The target, a 3'-5' exonuclease domain-containing protein from the grass family (Poaceae), or possibly one domain of it: MRKRSTYAYDTDVVMDDGTTIRTTVTNSGDAVKLFLKEVYKYGQHLIVGLDTEWRTINHRDGHHSHRMAVLQLCVGYSCLVFQIVRADYVPAVLKAFLACPNHSFVGVGVDNDVERLYDDCKILVANAVDLRYVAAEVLSRPELRKVGLKTLTREVMGVHIDKPMELTKSRWSQPLSMEQVRYACIDAFVSYEIGRLLLIAAQRAGDSAATGATFLQFMSFELP

The starting design, a 63-residue minibinder: SFAERRAEFILEMMRESKDKKVQERYMAILERYRAKLDSGELDPETAATLRRVLREAEEVLAR

In silico complex, binder last:
Amino acid sequence: MRKRSTYAYDTDVVMDDGTTIRTTVTNSGDAVKLFLKEVYKYGQHLIVGLDTEWRTINHRDGHHSHRMAVLQLCVGYSCLVFQIVRADYVPAVLKAFLACPNHSFVGVGVDNDVERLYDDCKILVANAVDLRYVAAEVLSRPELRKVGLKTLTREVMGVHIDKPMELTKSRWSQPLSMEQVRYACIDAFVSYEIGRLLLIAAQRAGDSAATGATFLQFMSFELP
Amino acid sequence: SFAERRAEFILEMMRESKDKKVQERYMAILERYRAKLDSGELDPETAATLRRVLREAEEVLAR
């Protein structure tokens, strides 16, 4: 049985405001292990931006299905873009990291990503936290429960992000373009940063009974 | 359902852990299902499974 062809490289993803995210792009289980080794240096209780990209499978009966292609994990200014669909293996340390209850894996509609990770990869994420519900509670804005990532990024960070529709529908199971890497990284980073900002806002609101339950979801976290 | 499988996985991880703090964090995640149970919107089989998982998780913490 021959091994899959693997790659791993680092690149800087630079946002319009100059924010720079060191991004590891890989299909190598060994490279994922190295990324996680560095992430553990940030602490034992992390907020982690989680996002995914999917590939479309067109079945002969006209039915379409979607399969996990890319997993992104962002902590601070460090991001992993793991092309899991082409991976040589999924390391046990990645599975343990995602199952660890000390970390909070945050995103918009993140339960969909987590369900697909289980369905396609048999990976369970223990603590997935939907940023929409956190934002709605912390900011006392119930309408935020229904918004997408673009809107939430604008409302919480004051930053505008654009992702062309053709990138969303693009071929994520093929070698990744730099444009694909850029948008995969930015989605995970803004998820991380929104989570971080909402935690700070919840801590400043402090003793409000209205924010207590949401704040308890974050109380165990150490800011990096 | 996915909710049932995730809840059962978390219970398994609680049983395997020897660290009370880790068990408490898993329990906090499972507690989110109580709101869904209280809503009455879950099908009876899923609700029964989640109630069992919550009860068994409480027993793990009580040891």

The site on the target ran from a helix carrying Val114, Glu115, Tyr118 and Asp119, across the stretch from Leu124 to Ala128, to a loop holding Pro101 and Asn102. The binder met it with Phe2, Arg5, Arg6 and Phe9 from its first helix, and Val22, Arg25, Tyr26, Ile29 and Arg32 from its second. All structures and binding effects here were computed rather than measured, and may be mistaken.

## Trial 1: Position 9

Changing phenylalanine 9 to lysine in the binder produced tighter predicted binding than the starting design. Phe9 had rested against the target's Ala99 and Leu124, and lysine kept only Leu124. The binder's Ile10 now reached Leu124 too, while its Arg5 left the target's Tyr118 and its Arg6 lost a salt bridge to Asp111. These shifts did not readily explain the gain. Lys9 was carried forward.

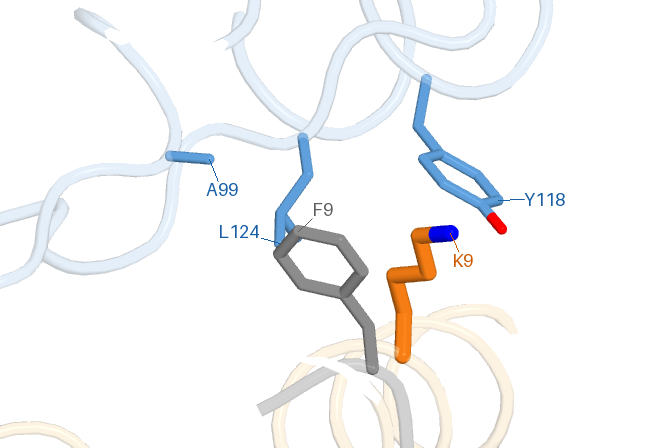
Phenylalanine 9 (old side chain, gray) to lysine (new, orange), with the target's Ala99, Tyr118 and Leu124 in blue. Here and below, any dashes link polar atoms that lie close in one sampled model; the description keeps to bonds found in a majority of the models.

## Trial 2: Position 6

Arginine 6 to methionine, applied to the best design so far, yielded a binder predicted to be looser. Arg6 had hydrogen-bonded to the target's backbone at Val125 and Ala126. Methionine, whose side chain has no donor, lay against Val114 and Leu124 instead. The binder's Phe2 also lost the target's Tyr118, and Ile10 lost Leu124. Nonpolar contact seemed a poor substitute for the hydrogen bonds, and Arg6 stayed.

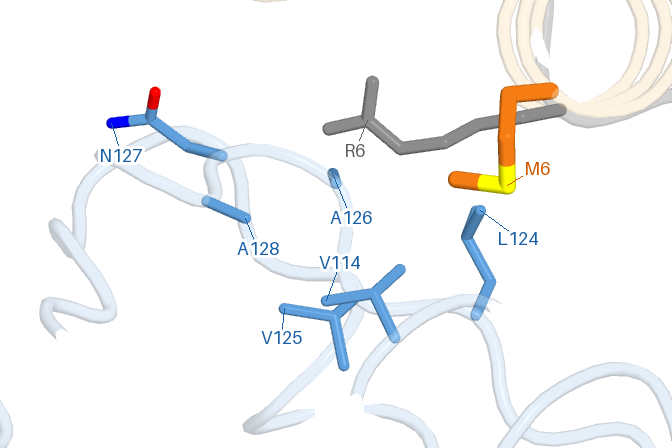
Arginine 6 to methionine, beside the target's Val114 and Leu124 through Ala128.

## Trial 3: Position 2

With phenylalanine 2 changed to aspartate, the binder's modelled grip loosened greatly. The ring had covered the target's Val114, Glu115 and Tyr118. Aspartate gave up that packing and put a negative charge near the target's Glu115 and Asp119, so repulsion probably added to the cost. The binder's Arg6 also gained contact with Val114 on the target but lost its hydrogen bond to Ala126. The change was dropped.

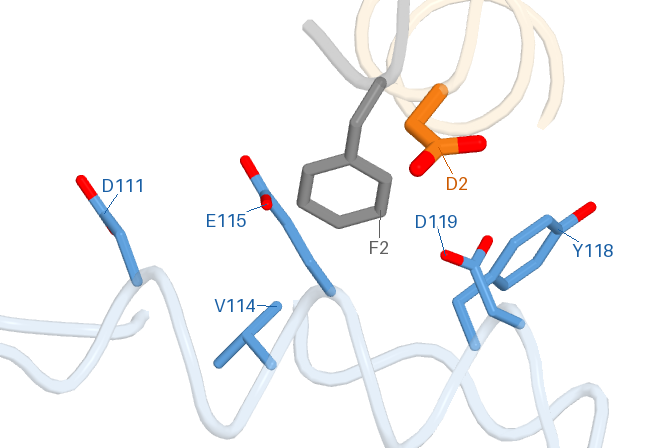
Phenylalanine 2 to aspartate, with the target's Val114, Glu115, Tyr118 and Asp119.

## Trial 4: Position 5

Within the binder, the arginine 5 to tyrosine change sharply decreased predicted affinity. In the best design so far, Arg5 formed a salt bridge with the target's Asp119, whereas tyrosine leaned on neighboring Tyr118. This acidic part of the target apparently suited a positive charge better than a neutral ring, and Arg5 was retained.

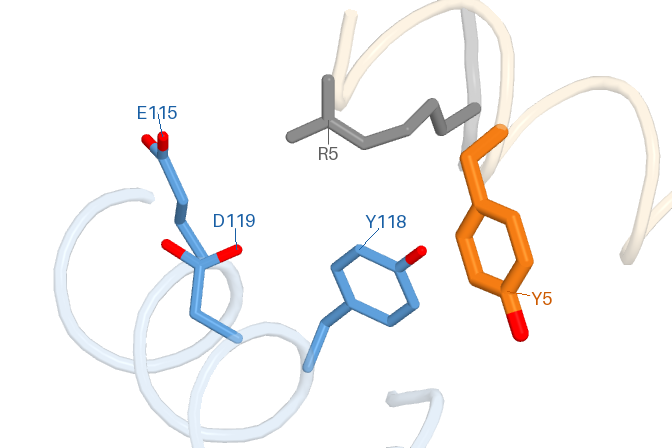
Arginine 5 to tyrosine, near the target's Glu115, Tyr118 and Asp119.

## Trial 5: Position 29

The complex with the binder bearing isoleucine 29 to glutamine was predicted to be much looser than with the best design so far. Ile29, on the second helix, had nestled against the target's Pro101, Ala126 and Asn127. The variant could not be placed reliably, so glutamine's contacts were unknown. A flexible polar side chain may have been unable to replace that compact hydrophobic packing. Ile29 stayed.

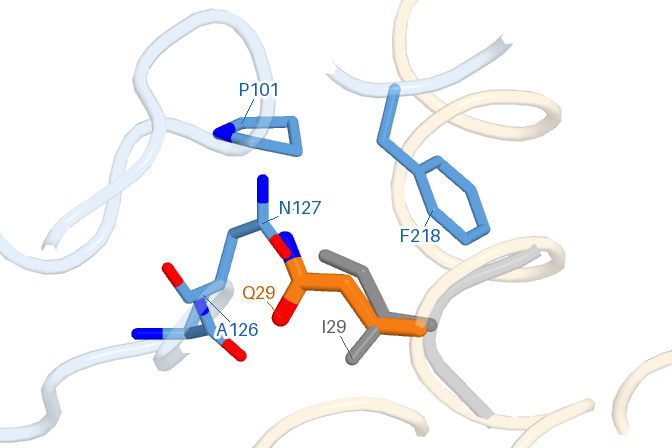
Isoleucine 29 to glutamine, laid onto the earlier design's pose, with the target's Pro101, Ala126 and Asn127.

## Trial 6: Position 25

Arginine 25 to methionine, placed in the best design so far, seemed strongly unfavorable to predicted binding. Arg25 had lain along the target's Pro101 and Asn102 and hydrogen-bonded to the latter. Methionine offers a long side chain without that polar tip, which may have mattered, but no trustworthy arrangement of the complex emerged to confirm this. The change was discarded.

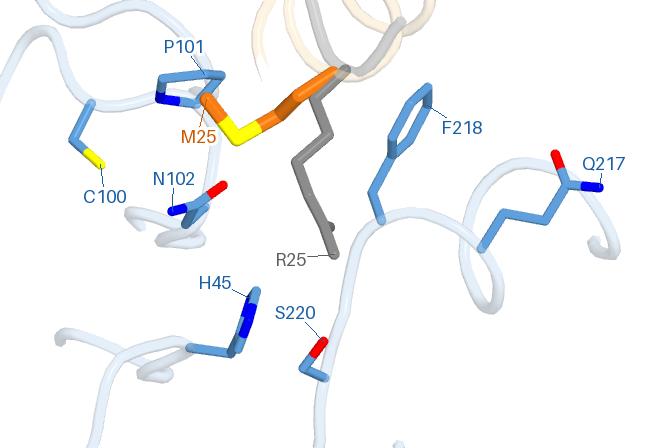
Arginine 25 to methionine, laid onto the earlier design's pose, near the target's Pro101 and Asn102.

## Trial 7: Position 28

Alanine 28 to phenylalanine in the binder produced computed binding about equivalent to the best design so far. Alanine had touched the target's Phe218, and the larger ring met Gln217 instead. Trading one contact for another apparently brought no net benefit, so Ala28 remained.

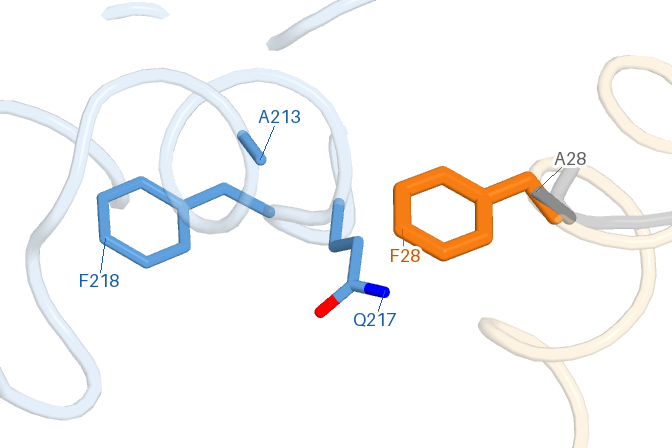
Alanine 28 to phenylalanine, with the target's Ala213, Gln217 and Phe218.

## Trial 8: Position 32

Arginine 32 to serine yielded a far looser binder in the prediction. From the second helix, Arg32 had hydrogen-bonded to the target's Asn127 and to the backbone of Ala128. Serine made no lasting contact, probably because its hydroxyl sat on too short a side chain to span the gap. Arg32 was kept.

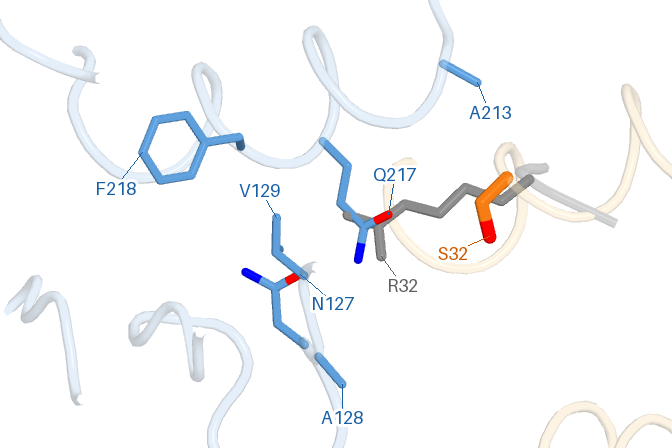
Arginine 32 to serine, beside the target's Asn127, Ala128 and Val129.

## Trial 9: Position 32

The predicted grip of the arginine 32 to glutamine variant loosened. Glutamine only grazed the target's Asn127 and Gln217, and arginine's hydrogen bonds to Asn127 and Ala128 were gone. Its greater length may explain why it cost less than serine, but it too was set aside.

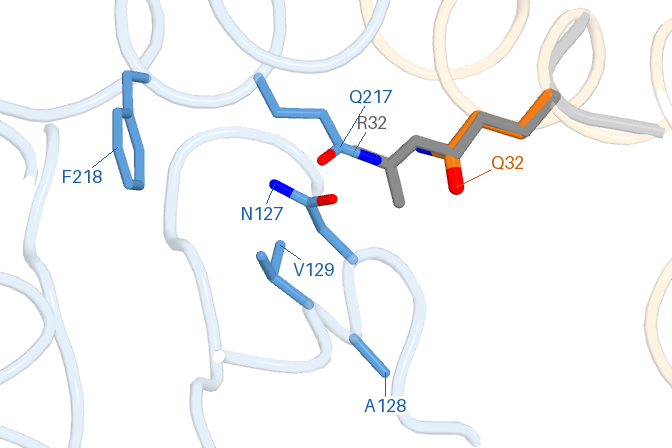
Arginine 32 to glutamine, with the target's Asn127, Ala128 and Gln217.

## Trial 10: Position 6

Within the binder, changing arginine 6 to histidine increased predicted affinity. Histidine preserved the hydrogen bonds to the target's backbone at Val125 and Ala126, which methionine had lost. Further along the first helix, Ile10 gained contact with the target's Ala126, and Met13 with its Leu124. A more compact hydrogen-bonding side chain may have let the helix settle closer to this loop. His6 was carried forward alongside Lys9.

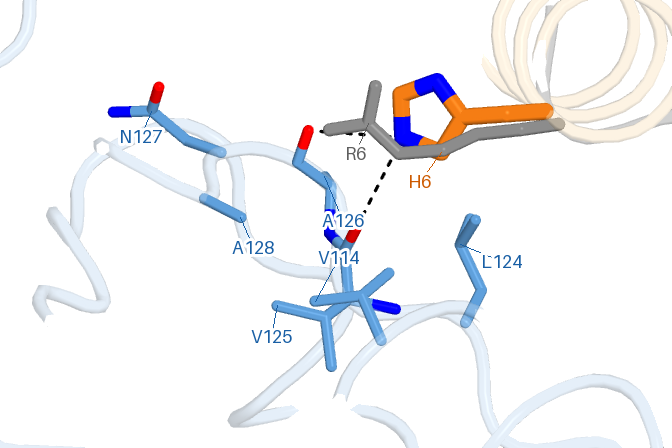
Arginine 6 to histidine, beside the target's Val114 and Leu124 through Ala128.

## Trial 11: Position 32

With arginine 32 changed to tyrosine, the complex was expected to be much looser than with the best design so far. The hydrogen bonds to the target's Asn127 and Ala128 disappeared, and tyrosine found no stable partner. Although long, its rigid, neutral side chain presumably could not mimic arginine's flexible reach and spread of donors. The change was dropped.

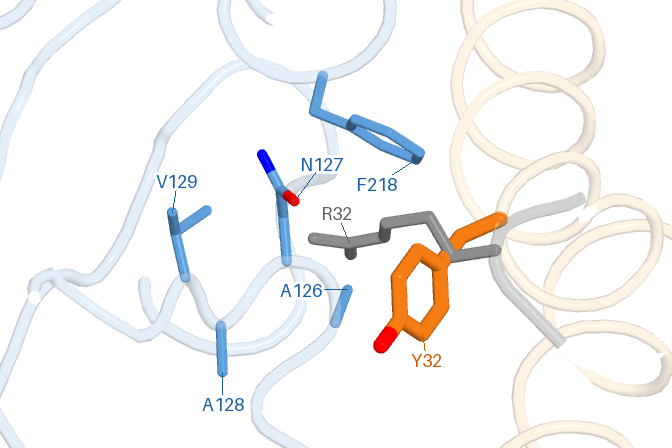
Arginine 32 to tyrosine, near the target's Asn127, Ala128 and Phe218.

## Trial 12: Position 4

Glutamate 4 to glutamine, placed in the best design so far, seemed inconsequential for predicted binding. Neither side chain engaged the target consistently from this first-helix position, which probably explained why removing the charge mattered so little. Glu4 remained.

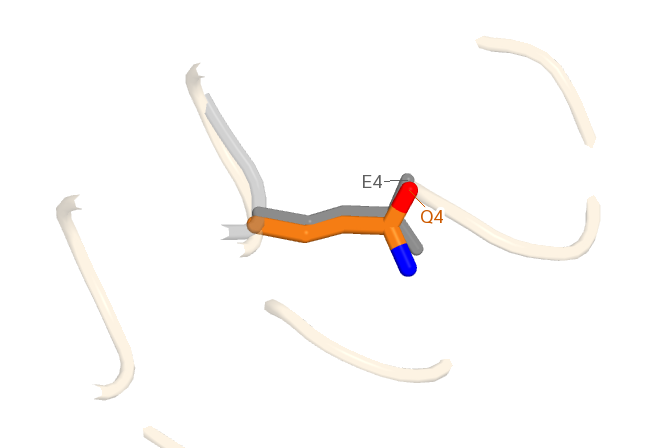
Glutamate 4 to glutamine, with no target residue close enough to be drawn.

## Trial 13: Position 2

Phenylalanine 2 to tyrosine produced about the same predicted binding as the best design so far. Unlike aspartate, tyrosine kept an aromatic ring against the target's Val114, Glu115 and Tyr118, suggesting that the ring was what counted. The binder's His6 lost its hydrogen bond to the target's Val125, and Ile10 and Met13 came away from the target's Leu124, without evident cost. Phe2 stayed.

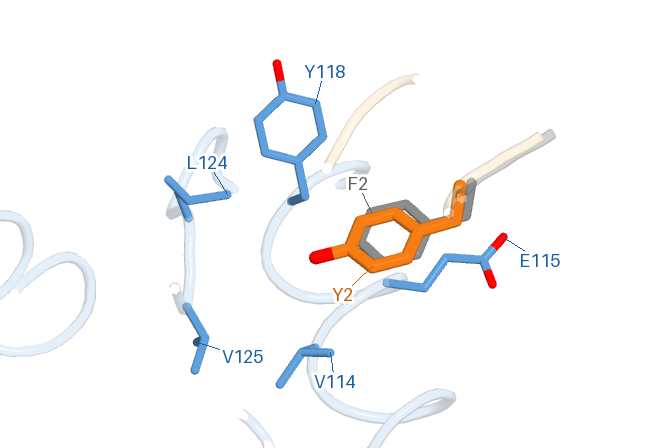
Phenylalanine 2 to tyrosine, with the target's Val114, Glu115 and Tyr118.

## Trial 14: Position 10

Isoleucine 10 to glutamate yielded a binder modelled as far looser. Ile10 had sat against the target's Leu124 and Ala126, and glutamate kept only Ala126. Losses spread along the binder's first helix: Arg5 lost a salt bridge to the target's Glu115, His6 its hydrogen bond to Ala126, and Met13 its contact with Leu124. A charge on this nonpolar patch likely unsettled the helix's fit. Ile10 was retained.

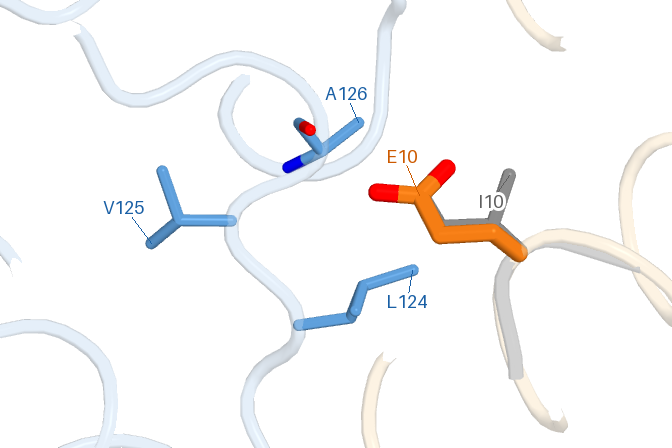
Isoleucine 10 to glutamate, beside the target's Leu124, Val125 and Ala126.

## Trial 15: Position 14

The computed grip of the methionine 14 to isoleucine variant neither tightened nor loosened appreciably. Neither residue held a persistent contact with the target. The binder's Val22 slipped off the target's Pro101, apparently with little consequence, and Met14 stayed.

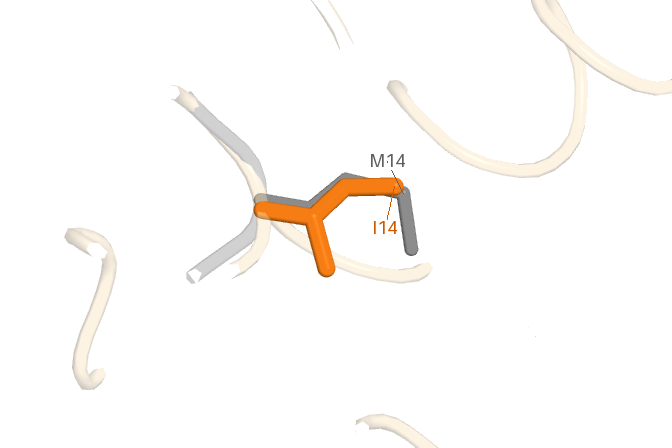
Methionine 14 to isoleucine, with no target residue near enough to be shown.

## Trial 16: Position 25

Arginine 25 to methionine, now in the binder carrying His6, greatly decreased predicted affinity. Arginine's hold on the target's Pro101 and Asn102 was lost, and the binder was placed differently, with methionine among the target's Leu139, Val156, Leu197, Leu198 and Ala201. These hydrophobic contacts did not compensate, suggesting that Arg25 helped fix the binder at its site. The change was again discarded.

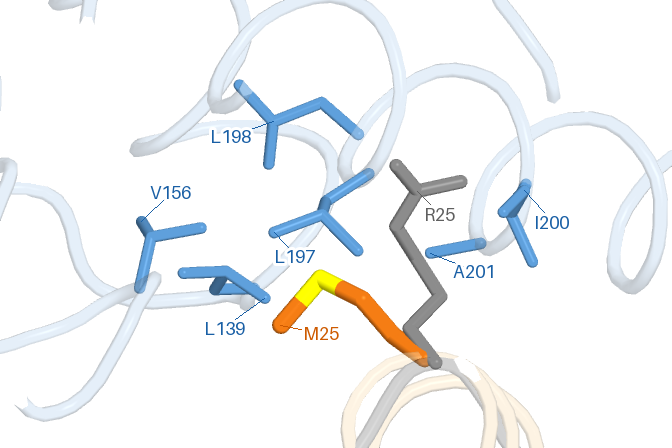
Arginine 25 to methionine, with the old binder laid onto the new pose, near the target's Leu139, Val156, Leu197 and Leu198.

## Trial 17: Position 32

The complex bearing arginine 32 to glutamine, this time alongside the binder's His6, was predicted to be looser than with the best design so far. Glutamine replaced neither hydrogen bond to the target's Asn127 and Ala128 and made no durable contact. The binder's Val22 also left the target's Pro101. Polarity alone again seemed insufficient, and Arg32 stayed.

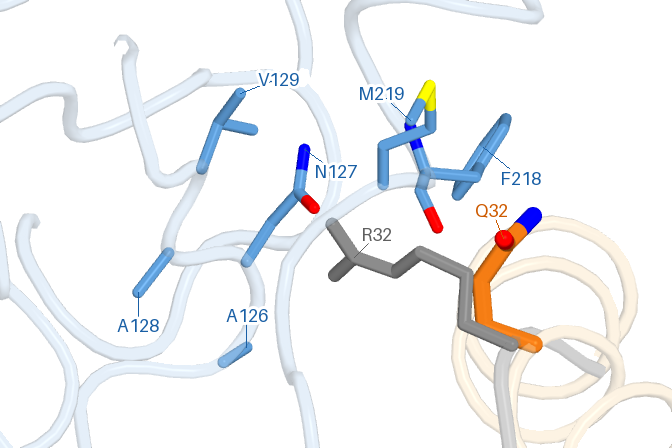
Arginine 32 to glutamine, with the target's Ala126 through Val129.

## Trial 18: Position 32

Arginine 32 to leucine appeared highly unfavorable to modelled binding. Leucine's side chain could not hydrogen-bond to the target's Asn127 or Ala128, and the binder adopted another placement, with Leu32 against the target's Leu197. Losing a polar anchor plausibly allowed the move. The change was not kept.

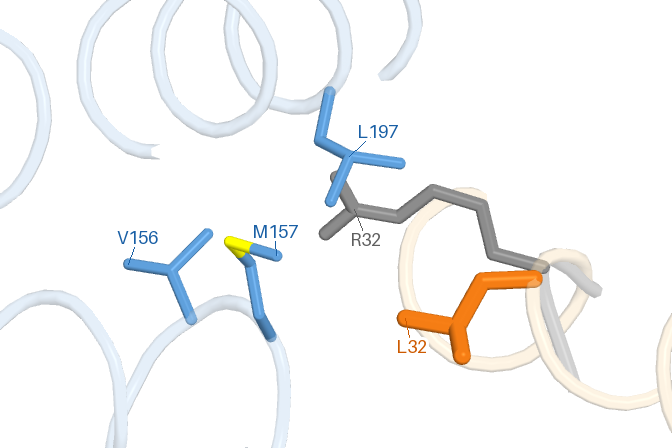
Arginine 32 to leucine, with the old binder laid onto the new pose, near the target's Val156, Met157 and Leu197.

## The final design

The best design overall combined phenylalanine 9 to lysine with arginine 6 to histidine: SFAERHAEKILEMMRESKDKKVQERYMAILERYRAKLDSGELDPETAATLRRVLREAEEVLAR

It was predicted to bind far better than the starting design, and its interface was modelled with confidence.

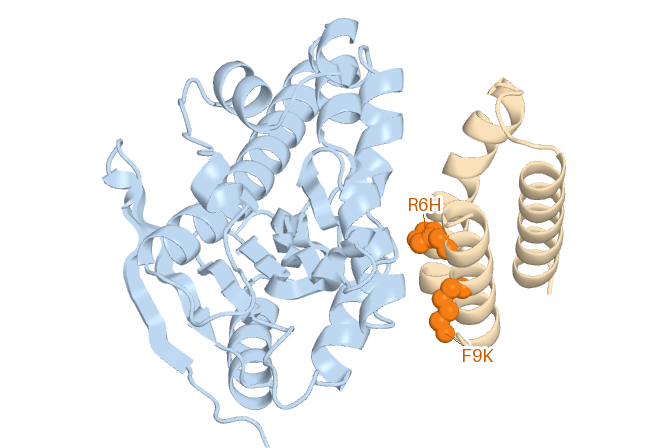
The whole final complex, with the target pale blue, the binder pale orange, and the changed side chains, His6 and Lys9, as orange spheres.

## What this target wants from a binder

On the binder's first helix, the predictions favored an aromatic ring at position 2 against the target's Val114 and Tyr118, and arginine at 5 facing its acidic Glu115 and Asp119. Position 6 did best with histidine, which hydrogen-bonded to the target's backbone at Val125 and Ala126. Lysine at 9 and hydrophobic isoleucine at 10 were favored beside the target's Leu124, though the reason for lysine's advantage was unclear.

On the second helix, they favored arginine at 25 for the target's Pro101 and Asn102, isoleucine at 29 for packing between its loops, and arginine at 32 for hydrogen bonds to its Asn127 and Ala128. Every replacement tried at 32 fared worse, while the changes at 4, 14 and 28 made little difference.

The predictions argued against acidic residues at binder positions 2 and 10, polar glutamine at 29, and any exchange that gave up the salt bridges or hydrogen bonds at 5, 6, 25 or 32, even when it brought new nonpolar contact.